# Mutational analysis of a nanobody designed against a CoA-binding domain-containing protein

The target was a CoA-binding domain-containing protein, or possibly one domain of it: MTTLDPIDQFLQGNVFAVVGASDNRQKYGNKVLMAYLKSGYRAIPVNPTADEIEGQVVYPNLSAIAEPVHGVSVITPPSVTEKVVREAIDLGIQHIWLQPGAESETAIRIAQEAGVEMLHSGPCLLVALALR

The starting nanobody, numbered sequentially like the target, was: QVQLVESGGGLVQPGGSLRLSCAASGFTSDIAFIAWFRQAPGKEREGVSWLYLKTGSTTYVDSVKDRFTISRHNANNTVYLQMNMLKPEDTAIYYCAALVITINSRGIFAEWYWGQGTQVTVSS

Predicted starting complex, target first:
Amino acid sequence: MTTLDPIDQFLQGNVFAVVGASDNRQKYGNKVLMAYLKSGYRAIPVNPTADEIEGQVVYPNLSAIAEPVHGVSVITPPSVTEKVVREAIDLGIQHIWLQPGAESETAIRIAQEAGVEMLHSGPCLLVALALR
Amino acid sequence: QVQLVESGGGLVQPGGSLRLSCAASGFTSDIAFIAWFRQAPGKEREGVSWLYLKTGSTTYVDSVKDRFTISRHNANNTVYLQMNMLKPEDTAIYYCAALVITINSRGIFAEWYWGQGTQVTVSS
Repeated sequence: MTTLDPIDQFLQGNVFAVVGASDNRQKYGNKVLMAYLKSGYRAIPVNPTADEIEGQVVYPNLSAIAEPVHGVSVITPPSVTEKVVREAIDLGIQHIWLQPGAESETAIRIAQEAGVEMLHSGPCLLVALALR
Repeated sequence: QVQLVESGGGLVQPGGSLRLSCAASGFTSDIAFIAWFRQAPGKEREGVSWLYLKTGSTTYVDSVKDRFTISRHNANNTVYLQMNMLKPEDTAIYYCAALVITINSRGIFAEWYWGQGTQVTVSS
């Protein structure tokens, strides 16, 4: 039985949405998407304008995803992060990971008030997966 | 000129200790993370420990938990890896790496910078 380390708990699911995914391989959102895929997870890119990223079908927002999503990795500017977190909570998503650069004090408070499990202010998916 | 310089490697007996140092210089953007990676002979590079500089938060791979400690010296911009209870399987080249995260109008970008490595050998 693995410990209840918050990162390990987040990664116990199999289906993740990557909000802020990009086809630009220099962007953090591309690196996060690829880290999930290389580690064997189902990762669904979310981007308002792209149709396909790294061979994956792209959805314009979380609400457009027709399957259950275990957790959301957020790689958006802080002002956008608040909106994404509200949408995730409204959809009943229980696991949210704000990547470095995406943190918003408002978004963190909203998740706390809703009882959502949120990783923020330190953990980074790239470092956690170590590109295994 | 961006530069990461590791030091403190060497030969040590099983059960011994070493302290590695990573000095970062020349960065114009704030470094988000300083991390230690290692690569044993014939193996792929793996993550060991990392430190989020903004908050001081630390993370460790399971194989080194309770034996290794990553820390920062506030005065020198130097990050350390204290390695205790060393085992032969800890033998590797240890690399310091810096992750720079840049936020601009075009989005969030991430880039890794690497040191040259320092050898740690745990052997009788």

All structures and effects on binding were computed predictions rather than measurements.

1. In the presence of F33N + L99F + I101P + I103P, predicted binding appeared greatly diminished relative to the starting design, the initial reference. F33 in the binder's CDR1 had rested on target P100, C124 and V127. In CDR3, L99 had grazed target C124, I101 had met target Y28 and P100, and I103 had met target G101. The variant could not be placed reliably. Loss of the ring at 33 or distortion by the prolines may have contributed, but neither was tested separately.

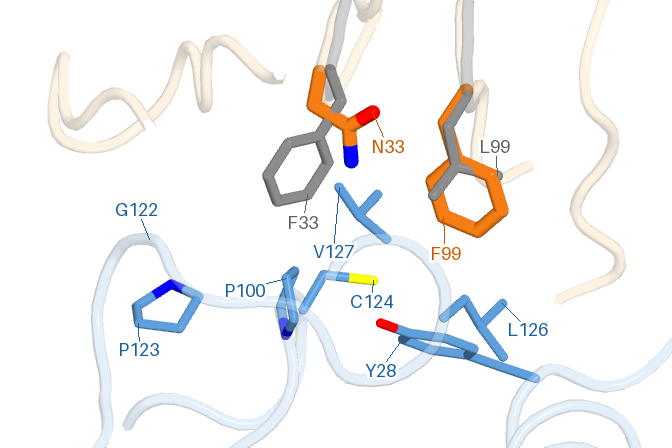
F33N + L99F laid onto the reference pose near target Y28, P100, C124 and V127, with old side chains gray, new ones orange and target residues blue. In every panel, a dashed line is a polar contact in that particular model; a bond that most other predictions lack is treated as absent in the text.

2. Compared with the reference, A110H was predicted to bind far more weakly. A110 in CDR3 had lain against target Y28 and K31, with a hydrogen bond between its backbone and that of target Q26. Histidine yielded no dependable pose, suggesting that its ring fitted poorly where a methyl group had sufficed.

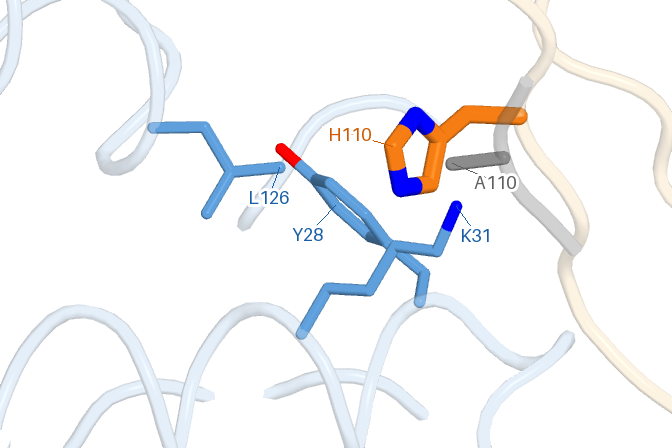
A110H with target Y28, K31 and L126.

3. On this prediction, I31N made binding much stronger, and the variant became the reference. I31 in CDR1 had made no consistent contact, whereas asparagine lightly touched target P100 and G101. So marginal a contact did not explain the size of the gain, although a smaller, polar residue may have suited the conformation of the binder loop.

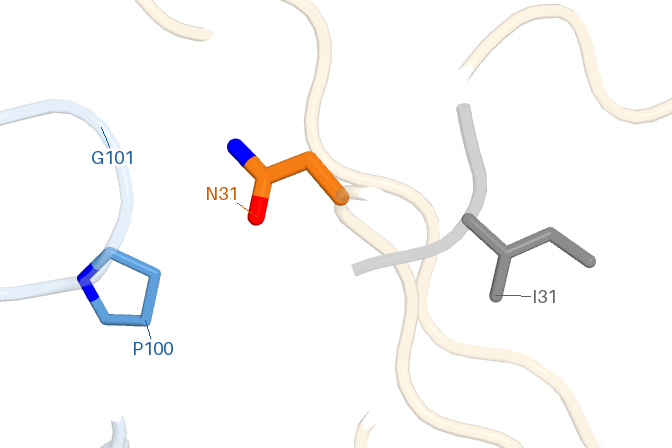
I31N with target P100 and G101.

4. Introducing F33A + Y52L + E111D gave looser predicted binding. Of the phenylalanine's contacts with target P100, C124 and V127, alanine kept only a faint one with V127. L52 in CDR2 retained target G122 and added P123, while D111 in CDR3 skimmed target K31 as glutamate had. Binder A110 also lost its backbone bond to target Q26. Uncovering the nonpolar patch beneath F33 was a plausible cause, though not an isolated one.

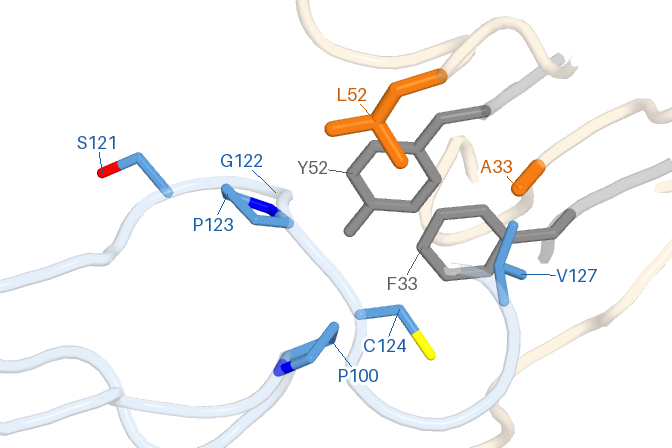
F33A + Y52L near target P100, G122, P123, C124 and V127.

5. With L99W present, modelled binding appeared sharply diminished. Leucine had rested on target L126, whereas tryptophan also reached target Y28, K31, C124 and V127. Binder A110, however, lost its contact with target K31. The bulky indole may have crowded the space between these helical parts of the target, so that touching more residues did not mean fitting better.

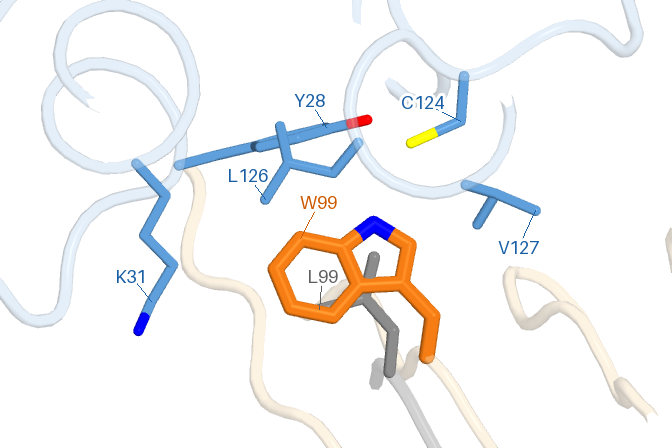
L99W with target Y28, K31, C124, L126 and V127.

6. Set against the reference, E111Q was about equivalent in predicted binding and was not retained. Glutamate and glutamine both only brushed target K31. Removing the negative charge had little effect, which suggested that its attraction to this lysine contributed little in this design.

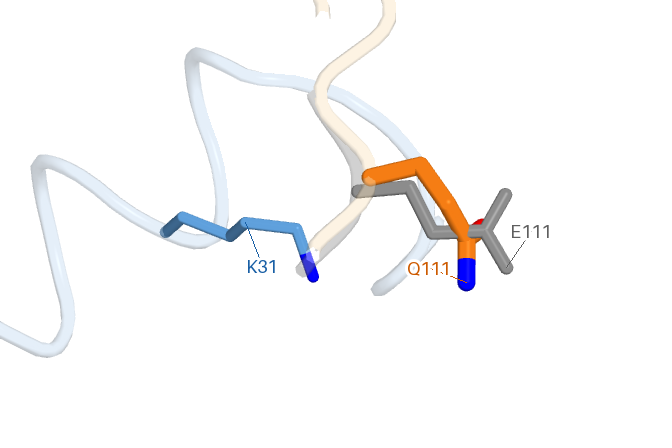
E111Q with target K31.

7. According to the prediction, Y52F + L99F + A110D made binding much weaker. D110 formed a salt bridge with target K31 and hydrogen bonds with target Y28 and K31, but lacked alanine's backbone bond to target Q26. F99 extended beyond target L126 to Y28, C124 and V127, and F52 added target S121. These gains did not account for the outcome. Crowding at 99, as inferred for tryptophan, or the cost of partly burying a carboxylate may have outweighed them.

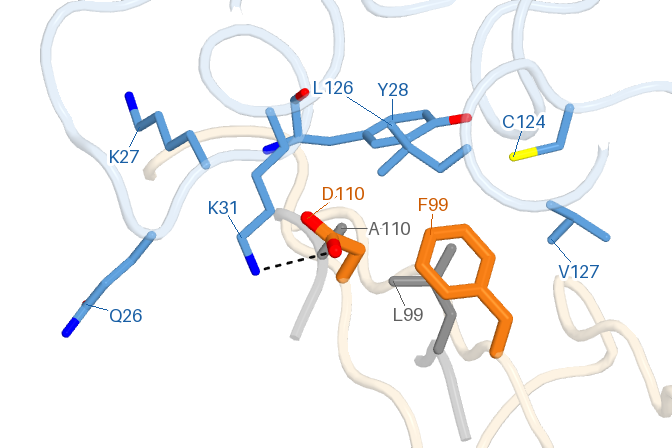
A110D + L99F near target Q26, Y28, K31, C124, L126 and V127.

8. When I103R was introduced, predicted binding held roughly steady, and the reference was kept. Isoleucine had lain against target G101, whereas arginine made only glancing contacts with target P77, P78 and G101. Tolerance of a long, charged side chain suggested that this position had access to solvent.

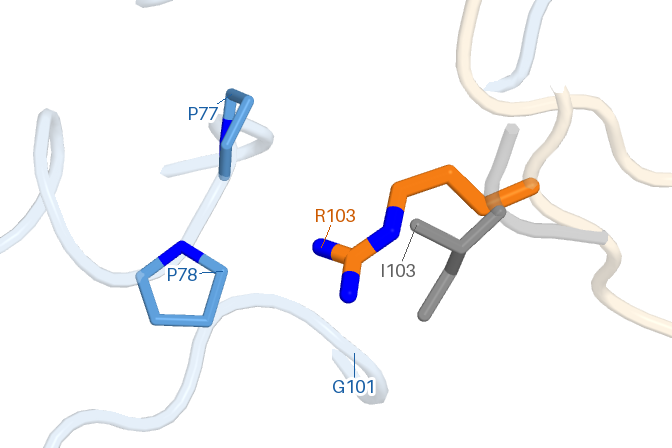
I103R with target P77, P78 and G101.

9. In the presence of N31P, computed binding appeared diminished. The light contacts of asparagine with target P100 and G101 disappeared, and binder L99 lost its hold on target L126. Proline restricts the backbone and has no amide hydrogen, so it may have reshaped CDR1. Like the original isoleucine, it made no lasting contact.

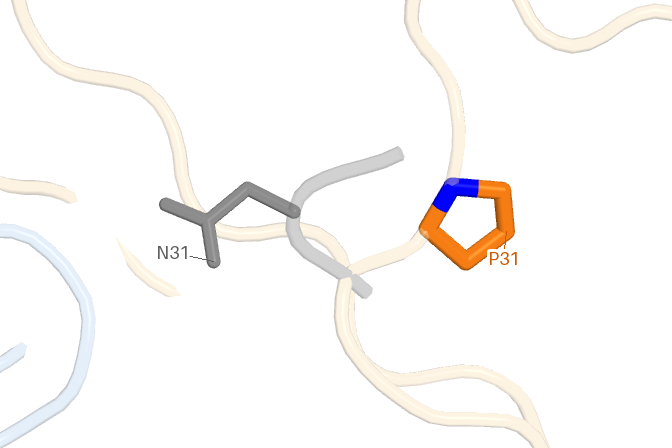
N31P, with the reference binder laid onto the variant's pose and no target residue near enough to draw.

10. Relative to the reference, W50I + T55I + I101F was predicted to bind more strongly, and all three mutations were carried forward. In CDR2, I50 kept the tryptophan's contacts with target V127 and L131 but gave up A130, while I55 only skirted target S121 and G122. F101 added target C124 to Y28 and P100, and binder E111 gained a salt bridge with target K31. Isoleucine was a reasonable match for the aliphatic face of the target helix, but the gain could not be assigned to one mutation.

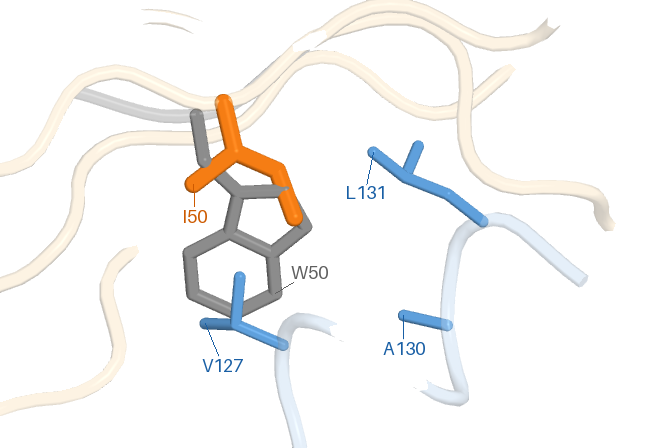
W50I with target V127, A130 and L131.

11. On this prediction, Y52W + I55S + F101L + A110L made binding far weaker. L101 retained target P100 but lost Y28 and C124, S55 made no stable contact, and W52 met target G122 just as tyrosine had. L110 added a backbone bond to target Q26 and contact with target K31, while binder E111 lost its salt bridge to that lysine. Reduced packing at 101 and added bulk at 110 were both possible causes.

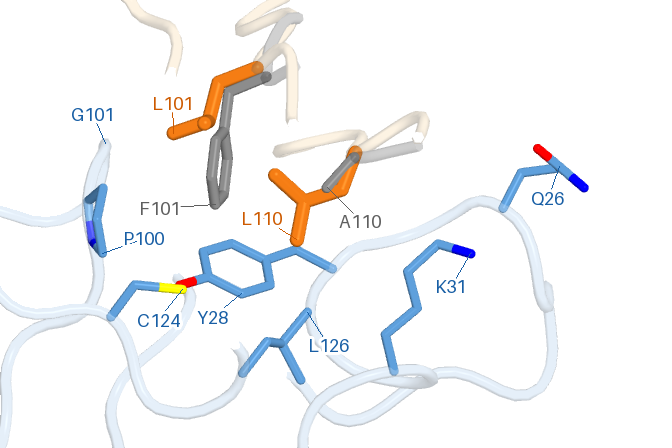
A110L + F101L near target Q26, Y28, K31, P100 and C124.

12. Introducing T59A + F101I + I103M + F109Y gave tighter predicted binding, and this variant became the reference. In CDR3, M103 stayed on target G101 and Y109 on target Q26 and K27. A59 in CDR2 touched target L131 less than threonine had, and the restored I101 gave up target C124. The salt bridge between binder E111 and target K31 also disappeared. These contacts did not explain the improvement, although flexible methionine, or a tyrosine hydroxyl beside a polar target loop, may have helped.

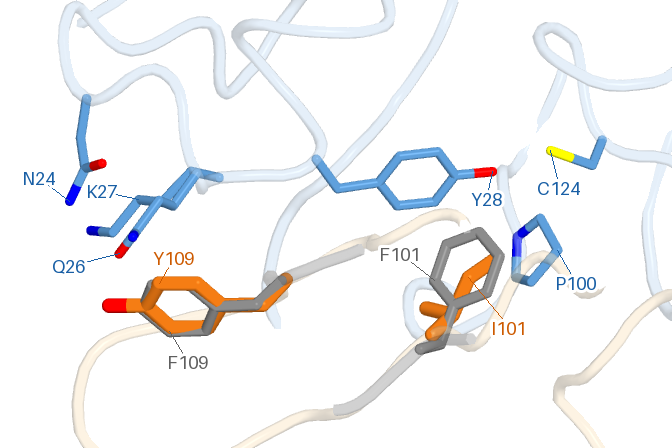
F109Y + F101I near target Q26, K27, Y28, P100 and C124.

13. With A59H + I101V + R106E + Y109S present, modelled binding appeared greatly diminished. Serine only grazed the stretch from target Q26 to Y28, where tyrosine had lain against Q26 and K27. H59 and V101 preserved the earlier contacts, and E106 in CDR3 kept the hydrogen bond from its backbone to target K27. Binder L99 and W112 both lost target V127. Removal of the ring at 109 was the clearest local change, but its share of the loss remained unknown.

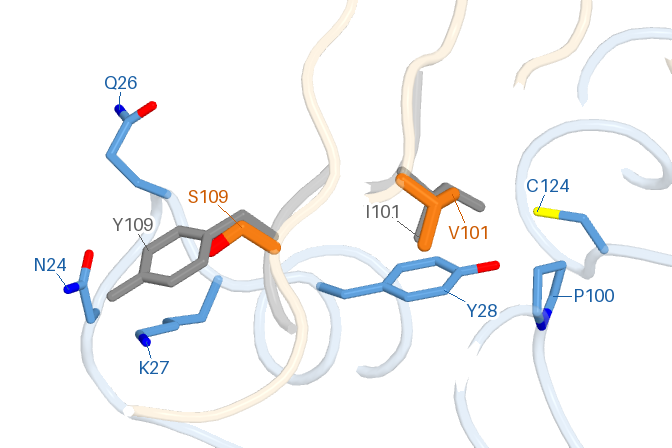
I101V + Y109S near target Q26, K27, Y28 and P100.

14. Compared with the reference, N31Y + F33Y + I50W was roughly equivalent in predicted binding and was not adopted. Y31 settled more fully on target P100 and G101, and W50 added target P123. Y33 preserved the phenylalanine's contacts while hydrogen bonding to the backbone of target G122 and C124. The new bonds may merely have replaced bonds to water, or the mutations may have offset one another.

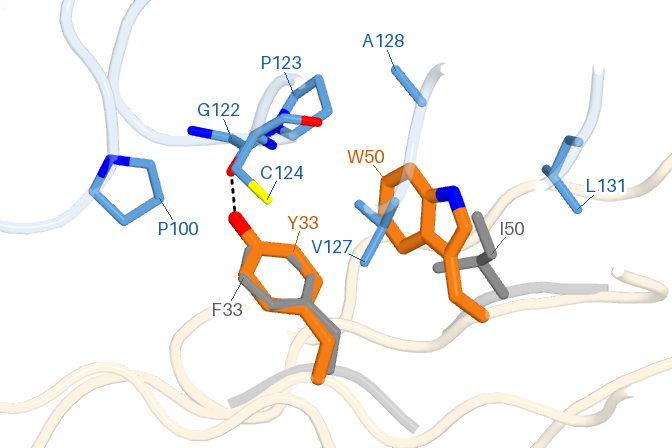
F33Y + I50W near target P100, G122, P123, C124, V127 and L131.

15. As modelled, I108G made binding little different, and isoleucine was kept. This CDR3 side chain had contacted target Y28, I75 and T76. Glycine lost that packing but preserved the hydrogen bond between its backbone and that of target Y28, while binder M103 gained target I75, T76 and P77. Methionine apparently covered for the missing side chain, so the tolerance may have depended on it.

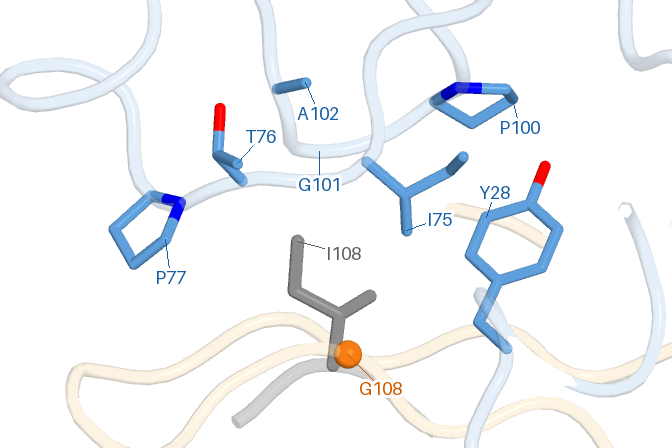
I108G near target Y28, I75, T76 and P77.

16. When I55V was introduced, predicted binding remained about steady, and the reference stood. Isoleucine had only just reached target S121 and G122, and the shorter valine made no persistent contact. This edge of the interface therefore seemed to contribute little.

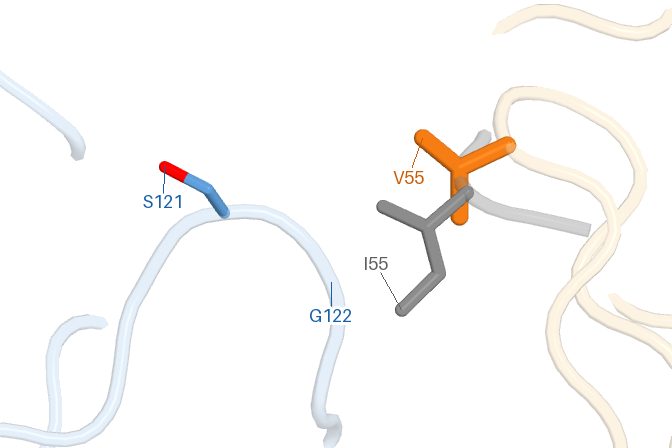
I55V with target S121 and G122.

17. In the presence of F33L, predicted binding appeared diminished. Leucine retained target C124 and V127 but no longer reached P100, and binder L99 lost target V127. A new hydrogen bond from binder Y52 to the backbone of target C124 did not compensate. Hydrophobicity alone seemed insufficient, since only the aromatic residues tried here had spanned the whole patch.

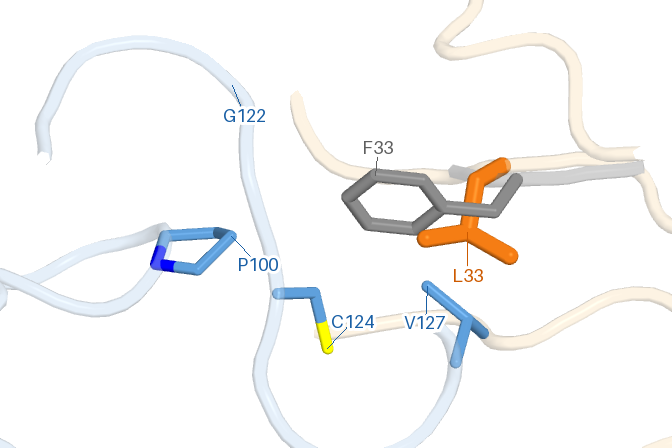
F33L with target P100, G122, C124 and V127.

18. Set against the reference, A110W was predicted to bind far more weakly. Alanine had fitted against target Y28 and K31, with its backbone hydrogen bonded to the lysine. Tryptophan, like histidine before it, left the binder without a reliable placement, supporting the inference that this site had little spare room.

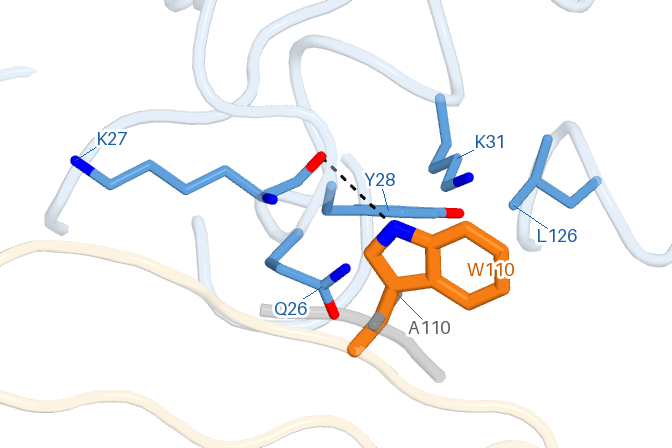
A110W with target Q26, K27, Y28, K31 and L126.

The best design overall was variant 12, which differed from the start by I31N + W50I + T55I + T59A + I103M + F109Y. It was predicted to bind far more strongly than the starting nanobody, and its interface was modelled with confidence.

Its sequence was: QVQLVESGGGLVQPGGSLRLSCAASGFTSDNAFIAWFRQAPGKEREGVSILYLKIGSTAYVDSVKDRFTISRHNANNTVYLQMNMLKPEDTAIYYCAALVITMNSRGIYAEWYWGQGTQVTVSS

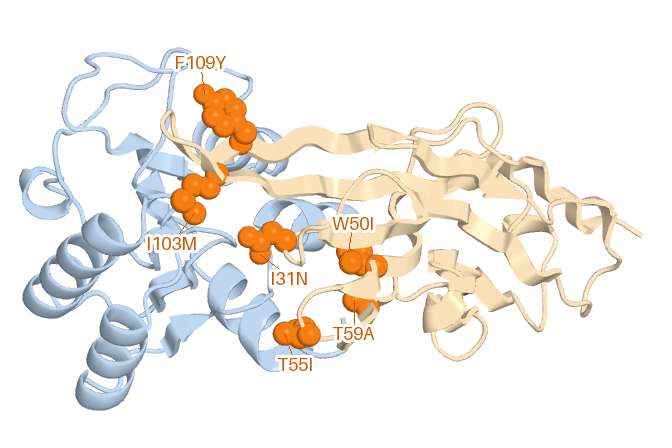
The final complex, with the target pale blue, the binder pale orange and side chains that differ from the start shown as orange spheres.

Taken together, the predictions favored a binder that covered the target's nonpolar surface with closely fitted side chains. Binder position 33 called for an aromatic ring across target P100, C124 and V127, and position 99 for leucine against target L126 and V127. Isoleucine or phenylalanine at 101 bridged target Y28 and P100, and isoleucine or tryptophan at 50 covered target V127 and L131. Binder W112 also met target V127, and framework residues F37 and G47 engaged target A130, although these three were never varied.

Along the target segment from Q26 to K31, the favored CDR3 made hydrogen bonds through its backbone at 106, 108 and 110, with alanine at 110 and probably an aromatic residue at 109. In CDR1, asparagine at 31 gave the only gain traceable to a single mutation, despite its slight contact. Binder positions 55, 103, 108 and 111 each tolerated the one substitution tested alone. The predictions argued against enlarging A110, placing a bulky aromatic at 99, removing the ring at 33 or putting proline at 31, and additional contacts or a new salt bridge did not in themselves ensure stronger predicted binding.